# An antibody Fv against a bacterial DUF3768 protein

The starting design was an antibody Fv modelled on a bacterial DUF3768 domain-containing protein, with loops from both chains resting on the target.

Target sequence: MTNPKTLRIRELNDTLRRTGLGGNILITRGIKSLSDIAMLSAIEHVRTFDAFTPDNDPHGEHDFGSFSIEGRKVFWKIDYYAPDMLHGSEDPADPTQTRRVLTIMLAEEY

Starting design: VH: QVQLVQSGAEVKKPGSSVKVSCKASGGISSTDFIHWVRQAPGQGLEWIGRIMALYDVTNYNQKFKGRATITADKSTSTAYMELSSLRSEDTAVYYCARGERYVPDALAYWGQGTLVTVSS VL: QIQLTQSPSSLSASVGDRVTITCSASSSVKFIYWYQQKPGKAPKAWIYYNSSLYSGVPSRFSGSGSGTDYTLTISSLQPEDFATYYCQQHDLPYLTFGGGTKVEIK

A model of the two together, with the target as the first chain:
Amino acid sequence: MTNPKTLRIRELNDTLRRTGLGGNILITRGIKSLSDIAMLSAIEHVRTFDAFTPDNDPHGEHDFGSFSIEGRKVFWKIDYYAPDMLHGSEDPADPTQTRRVLTIMLAEEY
Amino acid sequence: QVQLVQSGAEVKKPGSSVKVSCKASGGISSTDFIHWVRQAPGQGLEWIGRIMALYDVTNYNQKFKGRATITADKSTSTAYMELSSLRSEDTAVYYCARGERYVPDALAYWGQGTLVTVSS
Amino acid sequence: QIQLTQSPSSLSASVGDRVTITCSASSSVKFIYWYQQKPGKAPKAWIYYNSSLYSGVPSRFSGSGSGTDYTLTISSLQPEDFATYYCQQHDLPYLTFGGGTKVEIK
């Protein structure tokens, strides 16, 4: 059973991942060093990602995933900061207390 | 709740290897990292490396790259750190550690430590 | 790799004293974490995200700072506070610790 707070966090994370709304998206140097086609494919794979399992999403928040592009393992993750970006969020389910950052990176950059 | 239980103390000769285990009560199949940190007698804390067992991602302090090997066995929920070519300066207490859910890089949970003594 | 320099390396203080420990980073860091360690024991997580106290940490402890300069302060030292304190930062993918500050009974 996923509790209401977790479902709210998941909804906010899914909205950012799918639409770019509700937070910032960062693309690392490793991803930018790929071909233009591979970089765009990685971004699209993040937007459409649905391969959540109990192993890779044990908390049910949809805040992390992995896939391969051109033989390279790509990670994406969402971090929850306080509005000042100097602290972690006090409540990730409350967008007024949270700055969400989605980062798309090569696994070796994690 | 989360508990890290390490293997017992070891006495080793120079040039040999040691493999320390760390059993995680909450499992090691998560996306969280298990870290290894050592502390020589009377000295500070020194980070060795980490593993994320789900995708077998490892990162090492450059000082230990080539001598340290960090692995995990998901079926037994156990992480391992092996240090080869031991020298007397490798005598230390070796800890495993893990973060909390929303504070993953603050090492909130520590194993009890494993004393490794390297002597002739 | 970011270096953390703690000052002082040791200090002697009396019960009731105000104690301040510093942690200076070689370049700007976002988050500093603090640990308390007593002899023969594993470190305990003490402060996270610069200034937030872990559960069970007395309110006489506080953390502050930003950029390169961070402090841990004990407003009125108690007998159980005699320990070594370490700062730590995470410069992805690497962690580094400060050298530690030992707080001793005067």

Numbering runs sequentially along each chain. Antibody residues are marked heavy or light, and unmarked residues belong to the target.

In CDR-H2, heavy Met52, heavy Tyr55 and heavy Val57 gathered around Phe75 on a target strand. From CDR-H3, heavy Arg101 formed salt bridges with Glu61 and Asp63 in an acidic loop. Heavy Phe33, heavy Arg50 and light Leu92 met Tyr110, the last residue of the target sequence, while light Phe31, light Tyr49 and light Ser51 engaged the loop around His87.

All structures and binding effects described here came from calculation, not experiment.

## Round 1: heavy p.Tyr55Leu

This CDR-H2 change was predicted to destabilize the complex. The tyrosine had lain across Phe64, Ser66 and Phe75, a strand surface that plausibly suited a broad aromatic ring. Leucine could not be placed reliably, and the start remained the working design.

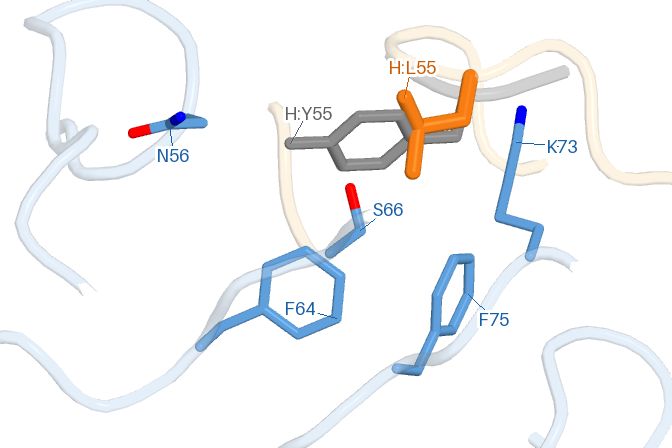
Heavy p.Tyr55Leu, with the old side chain in gray, the new one in orange and target residues including Phe64, Ser66 and Phe75 in blue. These views use one predicted model apiece and draw its polar contacts as dashes; the description keeps to bonds found in a majority of the models.

## Round 2: light p.Asn50Ser

Serine at this CDR-L2 position was expected to hurt and was not kept. The asparagine had only grazed Leu86, and the serine's position was uncertain, so the contacts did not explain the loss.

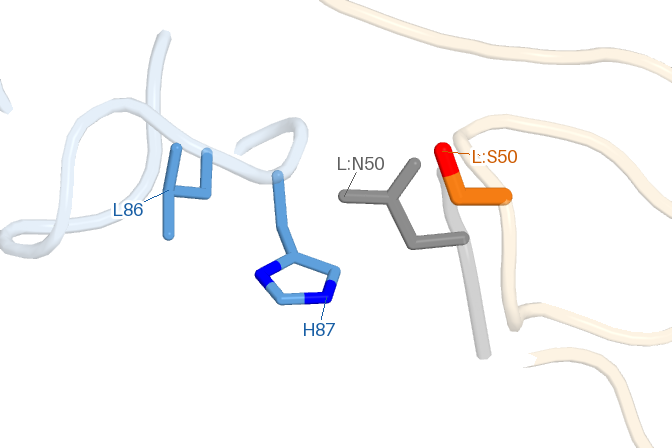
Light p.Asn50Ser beside target Leu86 and His87.

## Round 3: heavy p.Asp105His

The modelled interface improved with this CDR-H3 change, which entered the working design. Aspartate had made no lasting contact, whereas histidine rested against Tyr110. Heavy Pro104 now met Tyr110 too, light Leu92 reached Glu109, and the backbone of heavy Tyr55 hydrogen-bonded to Lys73. Both the new packing and the removal of a negative charge near an acidic target surface may have contributed.

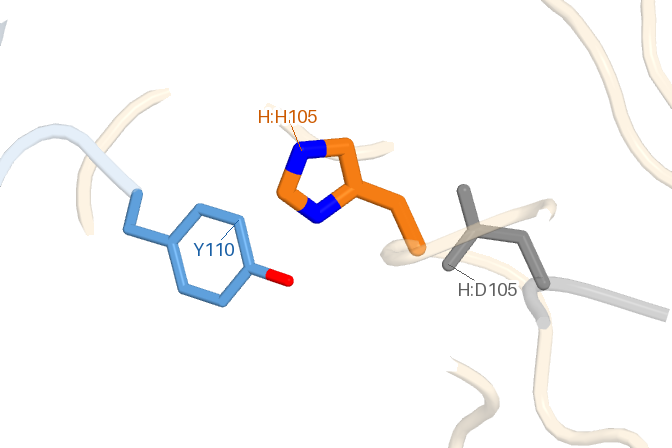
Heavy p.Asp105His with target Tyr110.

## Round 4: heavy p.Pro104Arg

Arginine at the neighbouring position was expected to enhance affinity greatly and was carried forward. Proline had touched only Tyr110. Arginine preserved that contact, lay alongside Lys77 and formed a salt bridge with Asp79. Its length probably let it pack while delivering a positive charge to an acid on the target strand. Elsewhere, heavy Val57 gained Ala107 and light Ser52 bonded to the Gly88 backbone, while heavy Met52 left Tyr110.

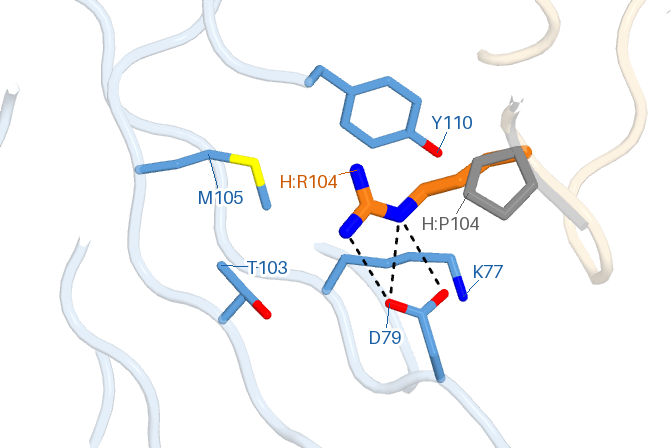
Heavy p.Pro104Arg among target Lys77, Asp79 and Tyr110.

## Round 5: heavy p.Ser30Asn

Predicted binding was essentially unchanged by this CDR-H1 change, so serine stayed. It had touched Asp55 and hydrogen-bonded to its backbone, while asparagine found no steady partner. That bond apparently contributed little.

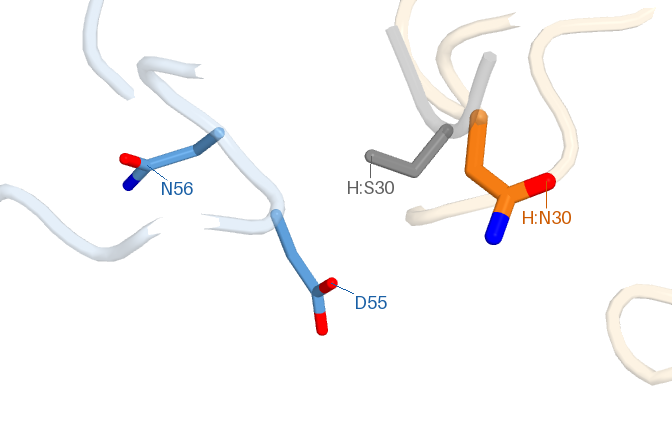
Heavy p.Ser30Asn near target Asp55 and Asn56.

## Round 6: light p.Phe31Leu

With leucine in CDR-L1, the modelled interface deteriorated, and the change was set aside. In the working design, phenylalanine had spanned Tyr81 and Met85, but leucine reached only Tyr81. Hydrophobic character alone seemed insufficient without the ring's reach.

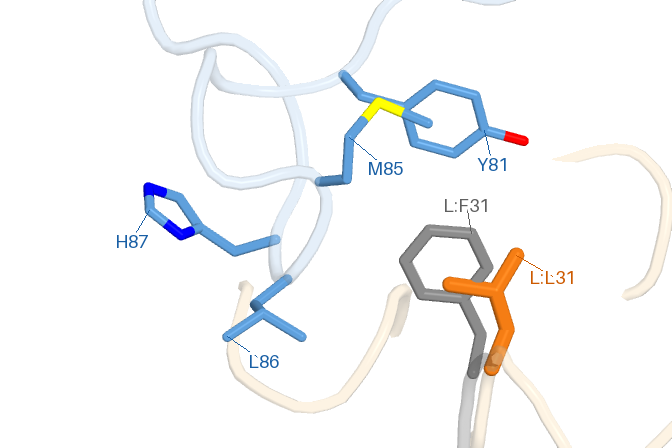
Light p.Phe31Leu with target Tyr81, Met85, Leu86 and His87.

## Round 7: heavy p.Arg101Leu

This CDR-H3 change was predicted to destabilize the complex severely and was discarded. By this stage the arginine formed salt bridges with Asp57 and Asp63, hydrogen-bonded to the Asn56 backbone, and bonded to Lys77 through its own backbone. The model gave no dependable position for leucine, whose hydrocarbon side chain was presumably a poor partner for so polar a loop.

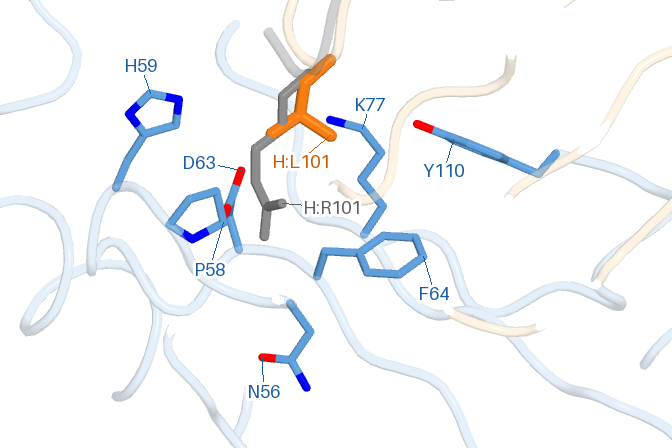
Heavy p.Arg101Leu amid target Asn56, His59, Asp63 and Lys77.

## Round 8: light p.Ser52Tyr

Tyrosine here in CDR-L2 was expected to reduce affinity sharply, and serine was retained. The serine had hydrogen-bonded to the Gly88 backbone. Tyrosine instead bonded to Asp84 and leaned on Leu86 and His87, but across the interface heavy Arg101 lost its links to Asn56 and Asp57, and heavy Val57 left Phe75. Accommodating the ring may have shifted the whole Fv, at a cost beyond the local gains.

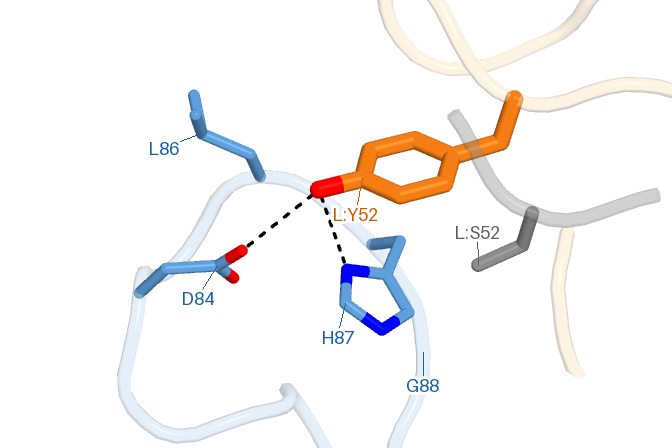
Light p.Ser52Tyr beside target Asp84, Leu86, His87 and Gly88.

## Round 9: heavy p.His105Phe

The modelled interface deteriorated markedly with phenylalanine, so histidine stayed. The histidine by now only brushed Tyr110, and phenylalanine packed against it more fully. However, heavy Val57 lost Phe75 and Ala107, and heavy Arg101 lost its bond to Asn56. Since histidine outperformed both aspartate and phenylalanine, the position seemed to suit a compact polar ring without negative charge.

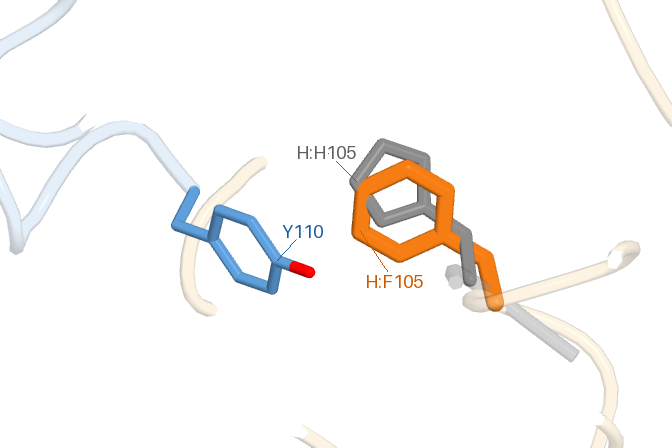
Heavy p.His105Phe with target Tyr110.

## Round 10: heavy p.Arg50Met

This CDR-H2 change was expected to hurt considerably and was dropped. Arginine had donated a hydrogen bond to the backbone of Tyr110, whereas methionine scarcely reached that residue. Though also long and flexible, methionine lacked the donor groups and positive charge that probably secured the end of the target chain.

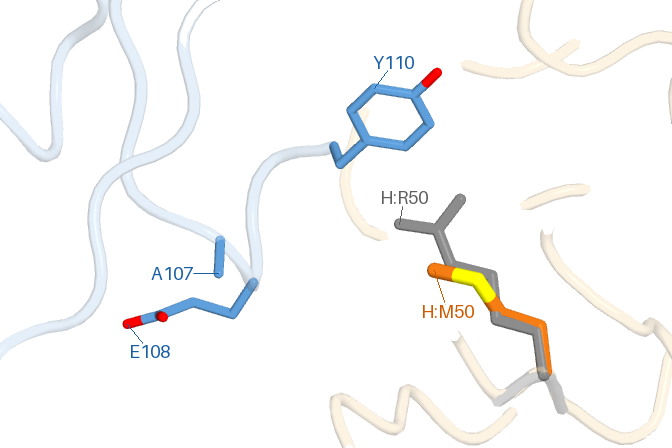
Heavy p.Arg50Met near target Ala107, Glu108 and Tyr110.

## Round 11: light p.Pro93Arg

Arginine in CDR-L3 left predicted affinity about where it was and was not adopted. Proline had made only glancing contact with Glu108. Arginine formed a salt bridge to it and also lay against Glu109. The cost of ordering and desolvating a long charged side chain may have cancelled the benefit.

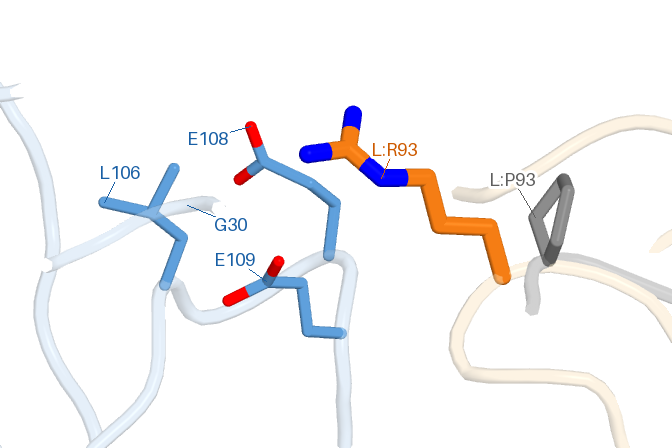
Light p.Pro93Arg beside target Glu108 and Glu109.

## Round 12: heavy p.Arg101His

Histidine was expected neither to help nor to hurt appreciably, and the working design kept arginine. The salt bridges to Asp57 and Asp63 disappeared, but histidine hydrogen-bonded to Asp63 and packed against it and His59. Set beside the leucine result, this suggested that a polar partner for Asp63 mattered more than a full positive charge.

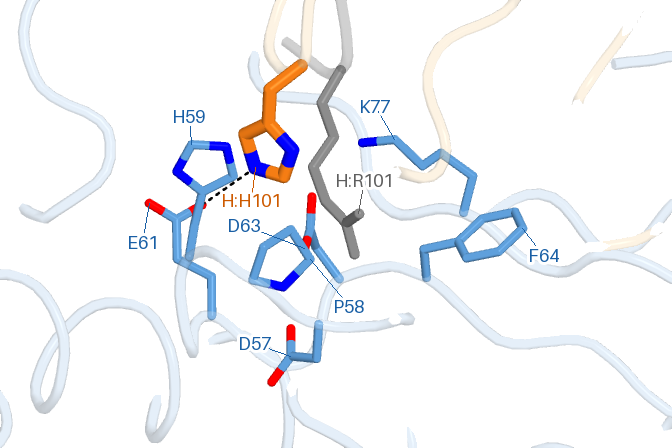
Heavy p.Arg101His among target Asp57, His59 and Asp63.

## Round 13: light p.Tyr49Ala

Truncating this CDR-L2 side chain was predicted to destabilize the complex strongly, so tyrosine remained. Its ring had covered Tyr81, His87 and Gly88, while alanine touched only Leu86. Heavy-chain contacts with Asp55, Asn56 and Phe75 were lost as well, suggesting that the ring helped to seat both chains.

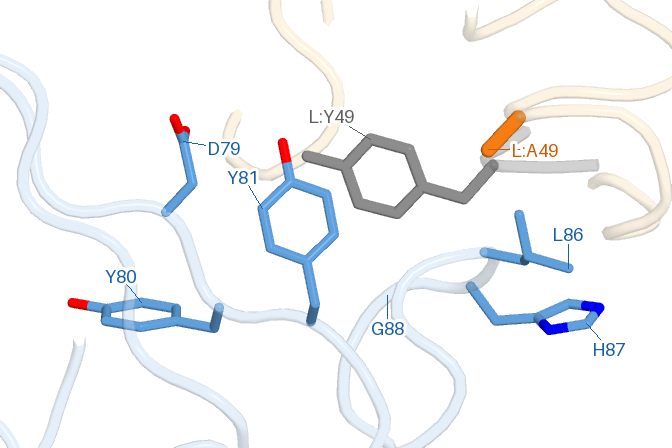
Light p.Tyr49Ala with target Tyr81, Leu86, His87 and Gly88.

## Round 14: heavy p.Arg104Tyr

This CDR-H3 change was expected to reduce affinity substantially and was rejected. Arginine had paired with Asp79 while lying against Lys77 and Tyr110, and tyrosine could not be modelled with confidence. Neither proline nor tyrosine could supply that salt bridge, a likely reason why both ranked far below arginine.

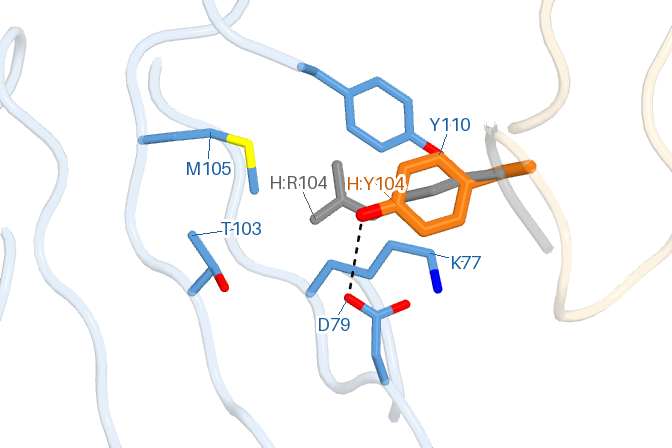
Heavy p.Arg104Tyr near target Lys77, Asp79 and Tyr110.

## Round 15: light p.Pro93Gly

Glycine in CDR-L3 was predicted to stabilize the complex and joined the working design. Proline had skimmed Glu108, and glycine made similarly faint contact with Glu108, Glu109 and Tyr110. Heavy Met52 regained Tyr110 and heavy Asn59 bonded to the Glu108 backbone, although heavy Arg101 lost its bridge to Asp57.

The heavy Asn59 bond had also appeared in round 11 without benefit, so neither it nor the removal of proline was a sufficient explanation. Glycine's small size and backbone freedom may have let the surrounding loops settle around the target's last residues.

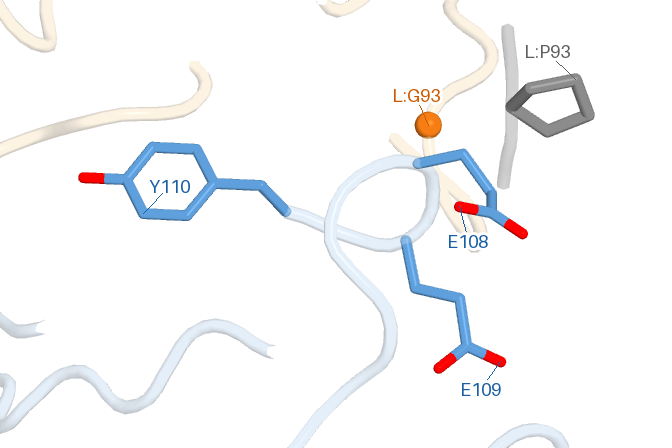
Light p.Pro93Gly beside target Glu108, Glu109 and Tyr110.

## Round 16: light p.Ser51Thr

The predicted stability of the complex hardly moved with this CDR-L2 change, which was not kept. Serine had hydrogen-bonded to the Leu86 backbone, whereas threonine bonded to His87 and rested against it. Either small hydroxyl side chain appeared able to find a partner in this loop.

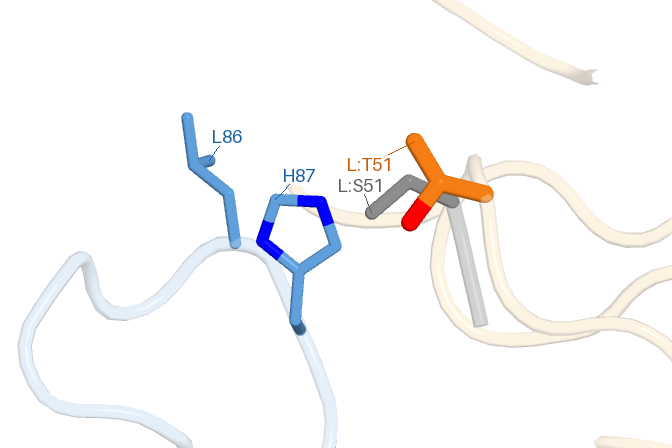
Light p.Ser51Thr with target Leu86 and His87.

## The final design

The best design of the series carried heavy p.Asp105His, heavy p.Pro104Arg and light p.Pro93Gly. Its interface was modelled with confidence, and it was predicted to bind far better than the start.

Final design: VH: QVQLVQSGAEVKKPGSSVKVSCKASGGISSTDFIHWVRQAPGQGLEWIGRIMALYDVTNYNQKFKGRATITADKSTSTAYMELSSLRSEDTAVYYCARGERYVRHALAYWGQGTLVTVSS VL: QIQLTQSPSSLSASVGDRVTITCSASSSVKFIYWYQQKPGKAPKAWIYYNSSLYSGVPSRFSGSGSGTDYTLTISSLQPEDFATYYCQQHDLGYLTFGGGTKVEIK

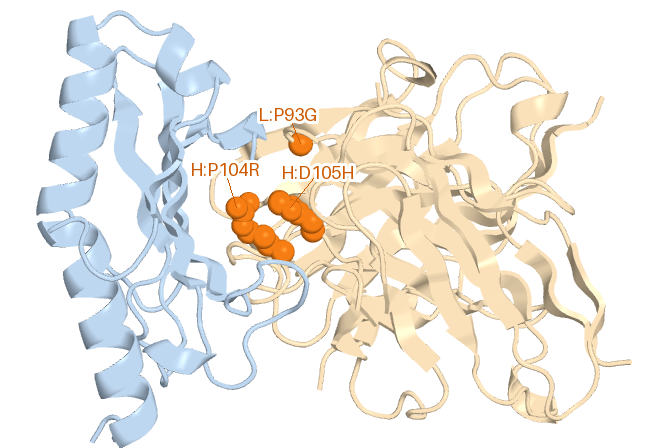
The whole final complex, with the target in pale blue, the Fv in pale orange and side chains that differ from the start as orange spheres.

## What the target wanted from a binder

The predictions favored polar partners for the target's central acids: arginine at heavy 104 for Asp79, and arginine or histidine at heavy 101 for Asp63. Around Tyr110, they favored hydrogen bonding from heavy Arg50, histidine at heavy 105 and glycine at light 93. Aromatic rings were preferred at heavy 55, over Phe64 and Phe75, and at light 31 and light 49, against Tyr81 and the loop beyond it. That loop also suited small hydroxyl side chains, with serine or threonine at light 51 and serine at light 52. Asparagine was preferred to serine at light 50, for reasons that remained unclear.

The predictions disfavored trading those aromatic rings for smaller aliphatic groups, placing hydrophobic side chains at heavy 50, 101 or 105, and introducing tyrosine at heavy 104 or light 52. Added local contact was a poor guide by itself, since the bulkier rings at light 52 and heavy 105 gained neighbours while the modelled interface as a whole deteriorated.